# Designing a minibinder against RlpA

The target was RlpA, an endolytic peptidoglycan transglycosylase from Hyphomicrobiales, or possibly one domain of it.

Target sequence: MTVAVGALALVQPVSPTLASGAAGTAKSAAASAQCGKASWYALTSRTASGEMANPNGMTAAHRTLPFGTMVKVTNLRNGKSVQVRINDRGPFVKGRVIDVTKAAAAKIGFVNSGITSVKVEIVGKGSGKLRGYECS

Starting binder, 71 residues: MPKELEYKKKKNKDKIDKILEEDDDDELEKIIEKAKNSELGKYYEKQGIIYDDMHENQRHLLYILIYVIIQ

This is the structural model for those sequences.
């Protein structure tokens, strides 16, 4: 009978010491999600990526995510979600984290309200990172 | 918008993105105010390149571009 002393592996601390992460001194750490306000727009003009905006498409404006990043936007009021591709920049108003097309807003049920609370999460393998506006 | 404006947007894209990555709403507000008060900002307003009915995202992005240009 081999006693696996290594199985006592107390050298494997529960070391994902989430508490220690709060001591970072650099830019805010990348977050798994942003929470904040969303609005929608129905423009047909050229976006910051150079694409023509299409209010019937599933796209969005985000301040920092690379163009082409896919995100899941969840309407926190009703729990519905939609995936959109970032193709524009904005919004530039405190507390607003994303603006989606009218079609995306319709899918998650906030066209009439014009604004809603959302969670934004990166989907897939993109190189983008979310910072600030941590969900709580 | 003239081709000149689109060129300036493209030329300064990385500098604009660098400002946006700071993710500092108070600093961004200061940047936009400086651009509004600048000679170039007033010129863009006078020429109708920036106007009140313009979508707010597009208007603010132009002010950020102006700030980058006048640095």
């Amino acid at each position: 009978m081999t006693v696996a002393v290594g199985a006592l592996a107390l050298v494997q601390p529960v070391s994902p010491t989430l508490a220690s992460g709060a001591a970072g001194t650099a830019k805010s750490a990348a977050a798994s999600a942003q929470c904040g306000k969303a609005s929608w727009y129905a423009l047909t003009s050229r976006t910051a990526s150079g694409e023509m905006a299409n209010p019937n498409g599933m796209t969005a404006a985000h301040r920092t995510l690379p163009f082409g990043t896919m995100v899941k936007v969840t309407n926190l009021r009703n729990g519905k979600s939609v995936q959109v591709r970032i193709n524009d920049r904005g919004p530039f108003v405190k507390g607003r984290v994303i603006d989606v097309t009218k079609a995306a807003a319709a899918k998650i049920g906030f066209v009439n309200s014009g604004i809603t609370s959302v969670k934004v999460e990166i989907v897939g393998k993109g190189s983008g990172k979310l910072r600030g506006y941590e969900c709580s | 918008m003239p081709k000149e404006l689109e060129y300036k947007k493209k030329k300064n894209k990385d500098k604009i993105d660098k400002i946006l990555e700071e993710d500092d709403d108070d600093e961004l507000e200061k940047i936009i105010e400086k651009a509004k008060n600048s000679e170039l900002g007033k010129y863009y307003e006078k020429q109708g390149i920036i106007y009140d009915d313009m979508h707010e995202n597009q208007r603010h992005l132009l002010y950020i571009l102006i700030y980058v240009i006048i640095q």

The site consisted mostly of loops. It combined the target's aromatic Y41, F67 and F92 with its basic R63, R89, K94 and R96 and the acidic D99. The starting binder approached mainly through helices 1, 2 and 4, gathering its L20, L28, H60, L61 and I64 around target F92.

All structures and outcomes here were computed predictions, untested by experiment.

## 1. H60->K

H60->K, in helix 4, was annotated as strongly affinity-enhancing in the prediction. The histidine had rested against target F92. Lysine kept that contact and added a hydrogen bond to the F92 backbone, while binder E56 no longer sat near the like charge of target D99. Lysine probably suited the spot because its long stem can lie along a ring while its amine reaches a carbonyl. The replacement was carried forward.

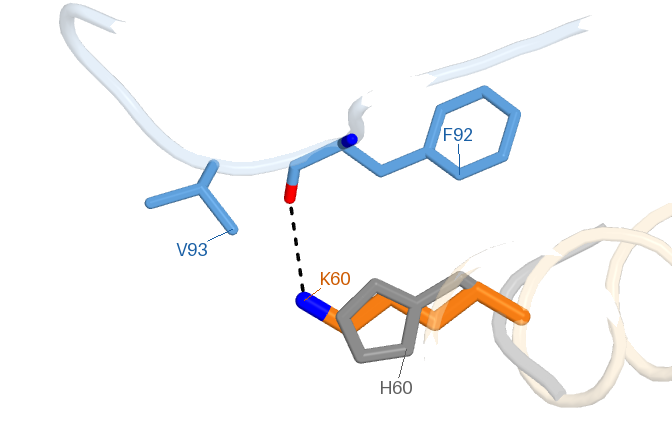
H60->K beside target F92 and V93, with the old side chain in gray, the new one in orange and target residues in blue. Dashes in these pictures mark polar contacts in a single prediction; only those that persist from model to model count as bonds in the text.

## 2. K9->Y and D24->S

Next came K9->Y with D24->S, which greatly helped predicted binding. In helix 1, K9 had lacked a steady partner, whereas tyrosine settled against target A48. In the following loop, S24 only grazed target K27, where D24 had held no lasting contact. Binder M1 and Q58 gained hydrogen bonds to the backbone of target R46, although binder L28 left target F92. A broader grip around target R46 and A48 may explain the gain, but neither replacement was isolated. Both were kept.

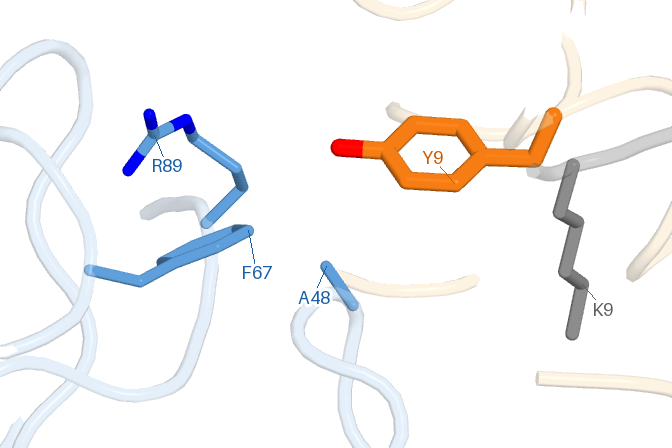
K9->Y with target A48, F67 and R89.

## 3. Y9->F and N57->S

With Y9->F and N57->S, predicted affinity was sharply lowered relative to the best design so far. Phenylalanine preserved the contact with target A48. In helix 4, N57 had leaned on target P91 and hydrogen-bonded to target D99; the shorter serine did neither and touched target F92 instead. Binder I64 also came off that ring. The missing bond to D99 was a plausible cause, though the loss of the tyrosine hydroxyl could have contributed. Neither replacement was kept.

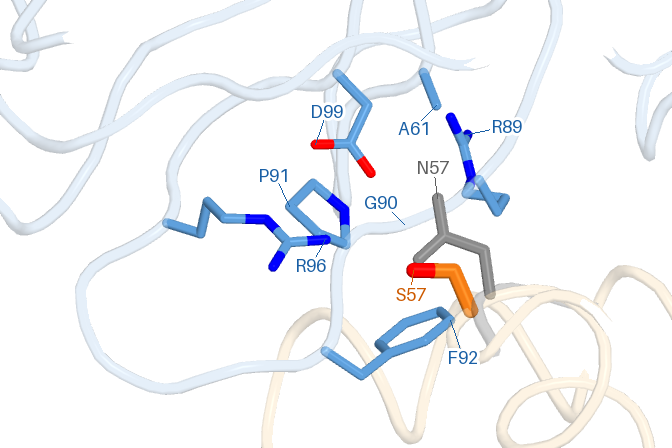
N57->S with target P91, F92, R96 and D99.

## 4. E21->W and Q58->F

The computed binding outcome for E21->W with Q58->F, against the best design so far, was a large loss. E21 in helix 1 had touched target T64, and Q58 in helix 4 had hydrogen-bonded to target S45 and the R46 backbone. The variant could not be placed reliably, so its contacts were unknown. Phenylalanine cannot make glutamine's hydrogen bonds, and either bulky ring might have crowded the interface. The pair was discarded.

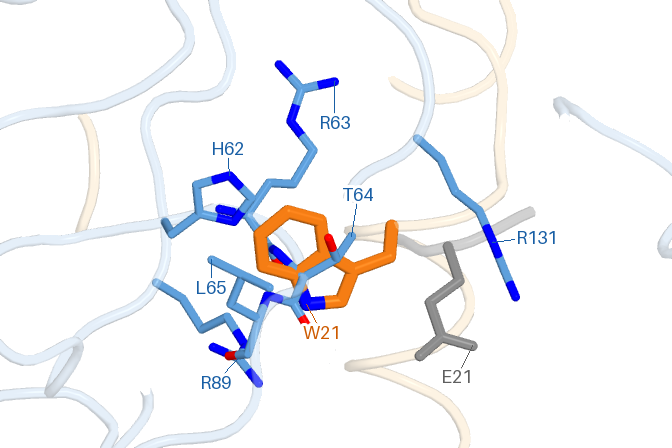
E21->W, laid onto the earlier design's pose, near target R63, T64 and R131.

## 5. S24->E and E56->V

Carrying S24->E and E56->V, the binder was predicted to attach much less firmly. Loop residue S24 had only brushed target K27, and E56 in helix 4 had brushed target V93. Neither new side chain found a steady partner. These faint contacts did not explain so large a drop, although valine ruled out the salt bridge to target R96 seen in the starting design. The variant was dropped.

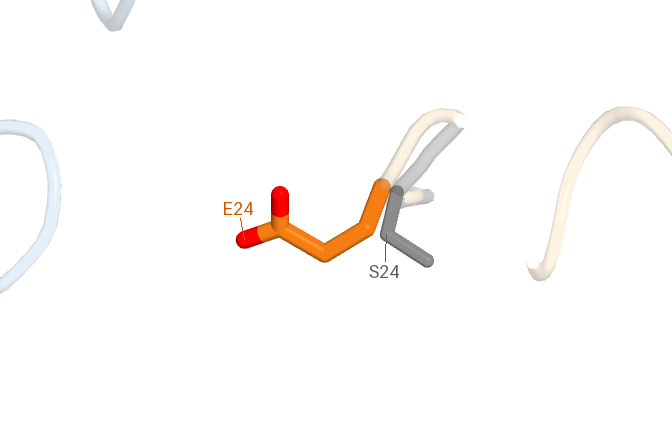
S24->E, with no target residue close enough to draw.

## 6. D23->S and D25->Q

The variant with D23->S and D25->Q outperformed the best design so far in predicted binding. Loop position 23 exchanged a salt bridge with target K27 for a hydrogen bond from its backbone to target R63. In helix 2, D25 had formed a salt bridge with target R63, touched K94 and hydrogen-bonded to Y133. Glutamine instead hydrogen-bonded to target R63 and the F92 backbone, and lay across V93 and K94.

The backbone of binder L20 also bonded to target R63, and binder L28 returned to target F92, while binder E21 left target T64. A closer fit may have outweighed the lost charge pairs. Both replacements were carried forward.

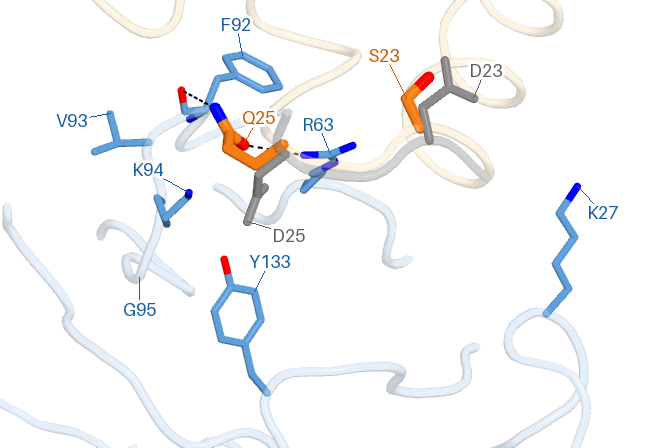
D25->Q and D23->S with target K27, R63, F92, V93, K94 and Y133.

## 7. L20->G and E21->L

L20->G with E21->L, both in helix 1, was predicted to be strongly affinity-reducing. L20 had nestled against target R63, R89 and F92, whereas glycine hardly reached R63 and T64. Position 21 traded a salt bridge with target R131 for nonpolar contact with T64 and R131, and binder S23 lost its bond to target R63. Glycine probably left a gap and loosened the helix, but the lost charge pair could also have mattered. Neither was retained.

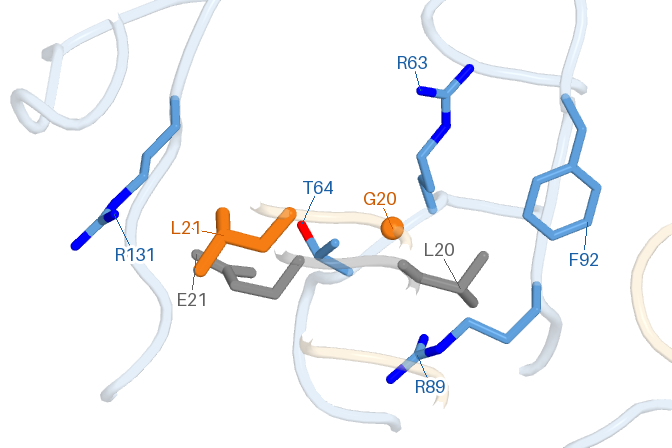
E21->L and L20->G with target R63, T64, R89, F92 and R131.

## 8. E56->D and L61->I

The next pair, E56->D and L61->I in helix 4, badly hurt modelled binding. The shorter aspartate lost the salt bridge to target R96 and merely skimmed V93, which binder Q25 no longer touched. Isoleucine met target R89 and F92 as leucine had. The acid's reduced reach was one possible cause, and isoleucine's branching close to the helix backbone was another. Both were set aside.

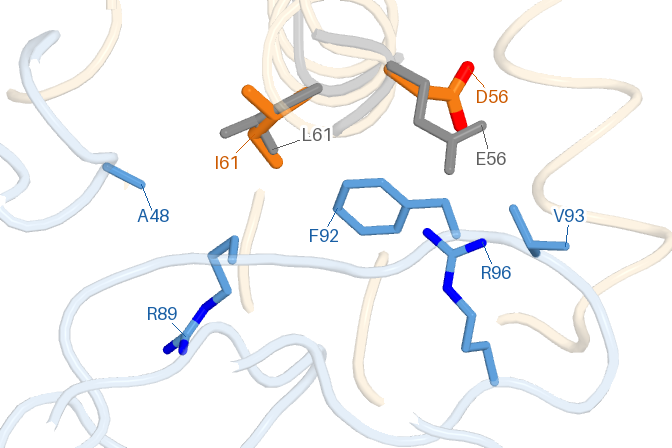
L61->I and E56->D with target R89, F92, V93 and R96.

## 9. L20->R

With L20->R, computed affinity fell far below that of the best design so far. Leucine had fitted among target R63, R89 and F92, and no dependable binding arrangement emerged for the variant. Placing a long, positive side chain beside target arginines probably brought both repulsion and crowding. Leucine stayed.

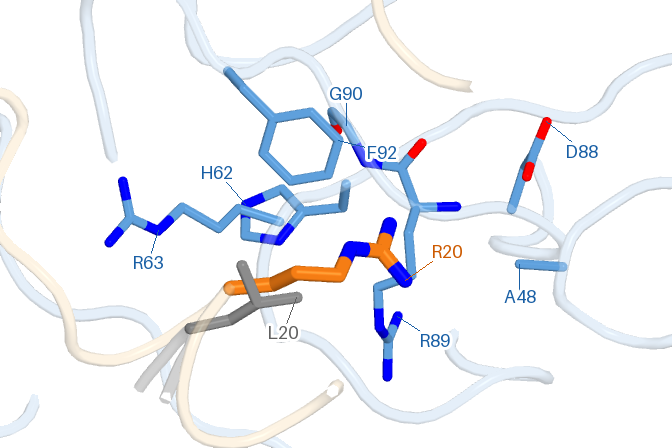
L20->R, laid onto the earlier design's pose, near target R63, R89 and F92.

## 10. E22->Q and N57->D

For E22->Q with N57->D, the predicted binding outcome was a heavy loss. Position 22 in helix 1 went from no steady contact to a faint one with target K27. D57 kept touching target P91 and gained a salt bridge to R96 and a hydrogen bond to the F92 backbone, but it put a negative charge beside target D99, asparagine's former partner. Binder E56 lost its own bridge to target R96, and binder H55 left target Y41. Repulsion and competition between acids may have outweighed the new contacts. The variant was rejected.

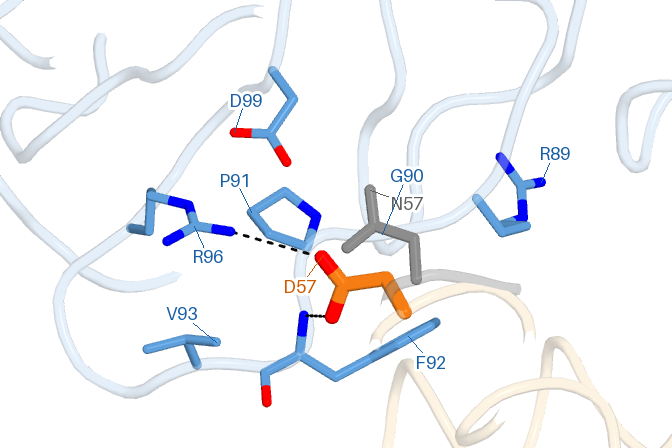
N57->D with target P91, F92, R96 and D99.

## 11. L20->T

Carrying L20->T, the binder was expected to hold the target far less firmly. Threonine still reached target F92 but gave up R63 and R89, and the backbone hydrogen bonds from binder positions 20 and 23 to target R63 disappeared. Together with the glycine and arginine variants, this suggested a need for a sizeable nonpolar side chain here. L20 was retained.

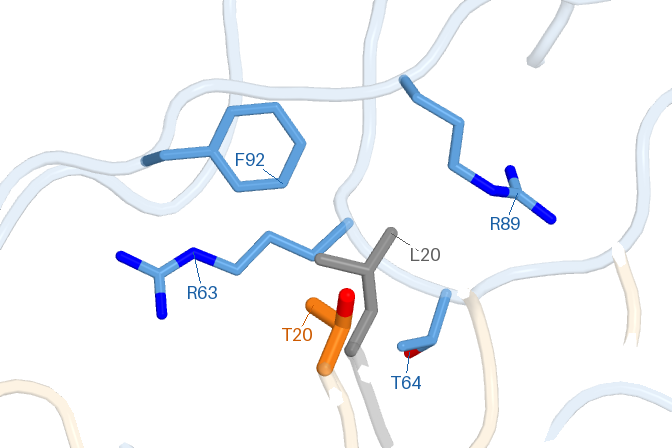
L20->T with target R63, T64, R89 and F92.

## 12. M1->T and Y9->T

The variant with M1->T and Y9->T greatly underperformed the best design so far in modelled binding. At the binder's N terminus, M1 had lain against target R46, with a hydrogen bond between their backbones, and Y9 had covered target A48. Neither threonine held a steady contact, and the binder shifted on the target. The small side chains seemed unable to anchor this edge, though their separate effects were unknown. Neither was kept.

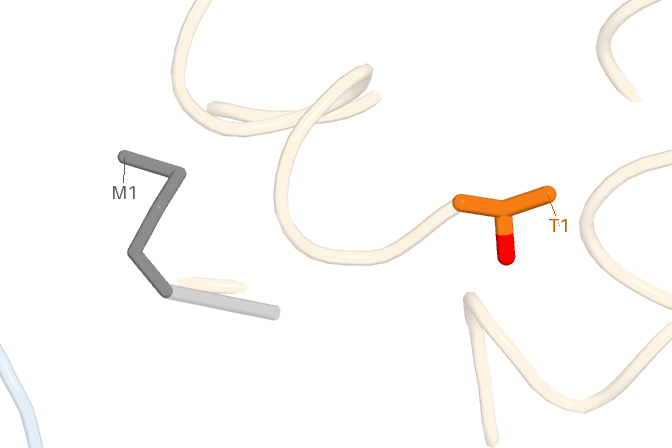
M1->T, with the old binder laid onto the new pose and no target residue close enough to draw.

## 13. S24->R

S24->R was annotated as roughly affinity-neutral in the prediction. Serine and arginine alike only grazed target R63, suggesting that this loop side chain contributed little. Binder E6 gained contact with target R46, while binder K60 lost its hydrogen bond to the target F92 backbone, so that bond alone may not have explained lysine's earlier benefit. S24 stayed.

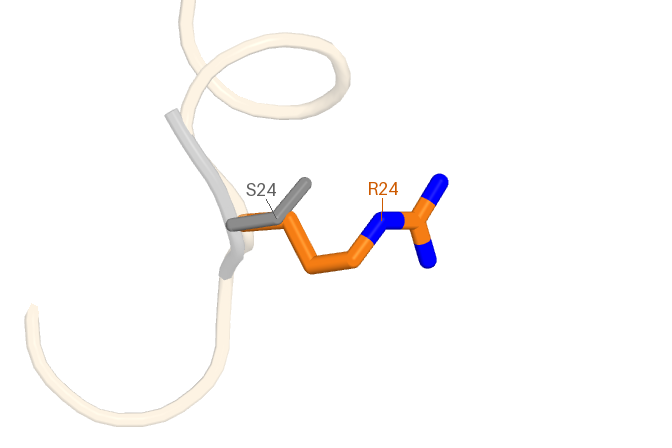
S24->R, with no target residue near enough to show.

## 14. E6->Q and Q25->F

Then came E6->Q with Q25->F, which left predicted binding about unchanged. In helix 1, position 6 swapped a salt bridge with target R46 for a hydrogen bond and close contact with the same residue. F25 lost glutamine's hydrogen bonds to target R63 and F92 but still covered V93 and K94. Binder M1 and E21 picked up target A48 and T64, respectively. Either the lost bonds were dispensable or the new contacts offset them. The pair was not adopted.

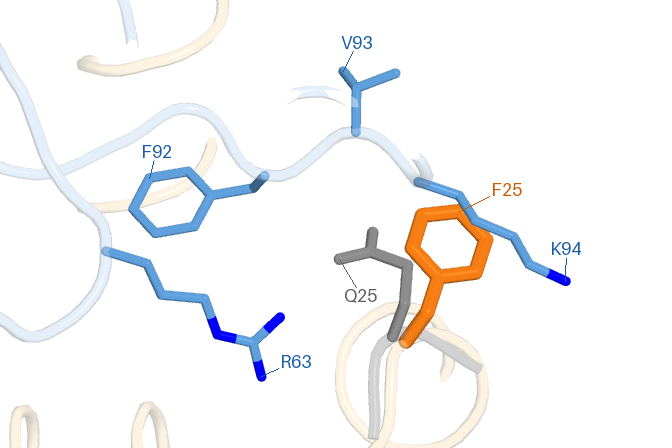
Q25->F with target R63, F92, V93 and K94.

## 15. E6->M

With E6->M, computed affinity was neither clearly raised nor lowered relative to the best design so far. Methionine gave up the salt bridge to target R46 and rested against R46 and G50. Nonpolar contact apparently served about as well as the charge pair, perhaps because exposed salt bridges compete with water. E6 remained.

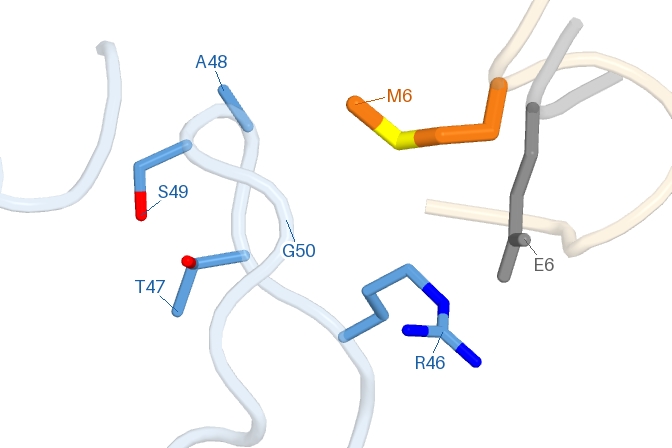
E6->M beside target R46 through G50.

## 16. E6->L and L61->G

The modelled binding outcome for E6->L with L61->G was a large loss against the best design so far. E6 had paired with target R46, and L61 had pressed against target R89 and F92. The variant's position on the target was uncertain. Since position 6 had tolerated methionine, glycine was the likelier cause, removing a central side chain and perhaps destabilizing helix 4. Both replacements were dropped.

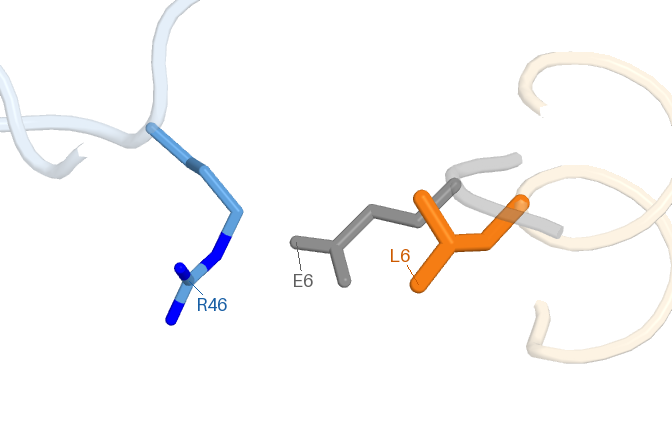
E6->L, laid onto the earlier design's pose, beside target R46.

## 17. D17->Y and K60->A

Carrying D17->Y and K60->A, the binder was predicted to attach far more weakly. In helix 1, tyrosine replaced the salt bridge to target R89 with a contact on target F67, which binder K13 no longer touched. Alanine still met target F92 but lacked lysine's hydrogen bond, and binder E56 again sat close to the negative charge of target D99. Either replacement could have driven the loss, and neither was kept.

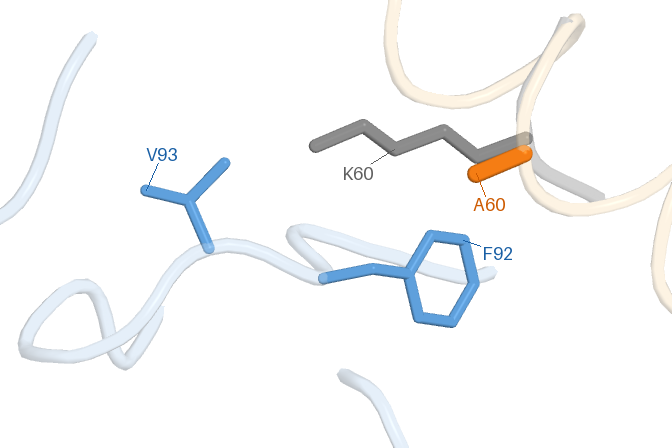
K60->A with target F92 and V93.

## 18. Q25->D and N57->S

The variant with Q25->D and N57->S underperformed the best design so far in predicted binding. Aspartate restored the salt bridge to target R63 and the hydrogen bond to Y133, but gave up the F92 backbone and V93. Serine again lost target P91 and D99 and touched F92. The repeated loss with serine pointed toward a role for asparagine, although position 57 was never changed alone. The pair was discarded.

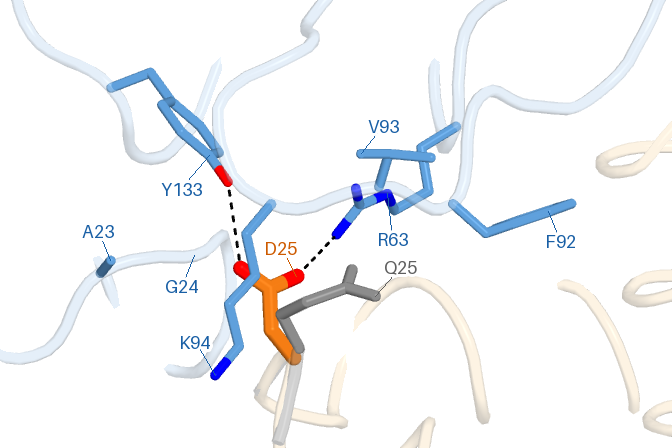
Q25->D with target R63, F92, V93, K94 and Y133.

## The best design

Variant 6 was the best overall, carrying K9->Y, D23->S, D24->S, D25->Q and H60->K. It was predicted to bind far better than the starting design, with a confidently modelled interface.

Final sequence: MPKELEYKYKKNKDKIDKILEESSQDELEKIIEKAKNSELGKYYEKQGIIYDDMHENQRKLLYILIYVIIQ

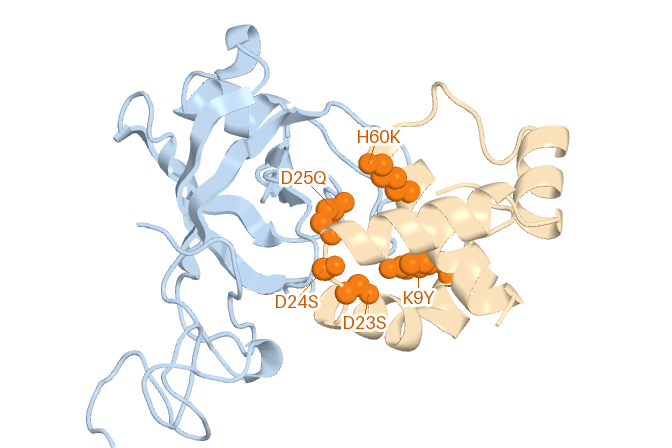
The final complex, with the target in pale blue, the binder in pale orange and side chains that differ from the start as orange spheres.

## What this target wants from a binder

The predictions favored a nonpolar core around target F92 and the neighboring R63 and R89. Leucine at binder position 20 and lysine at 60 had the clearest support, from single replacements. Paired replacements also pointed to leucine at 61.

Around that core, again judging from pairs, they favored polar side chains of suitable length and charge: a neutral N57 facing target D99, an E56 long enough to reach target R96, Q58 beside target S45 and R46, and acids at 17 and 21 facing target R89 and R131. Binder M1 and Y9 extended the interface over target R46 and A48, while binder S23 and Q25 together fared better than aspartates near target R63. Binder positions 6, 24 and 25 tolerated some variety.

The predictions argued against a small or positive residue at binder position 20. With less certainty, they also argued against glycine at 61, serine or aspartate at 57, shorter side chains at 1, 9, 56 and 60, and bulky aromatics at 17, 21 and 58.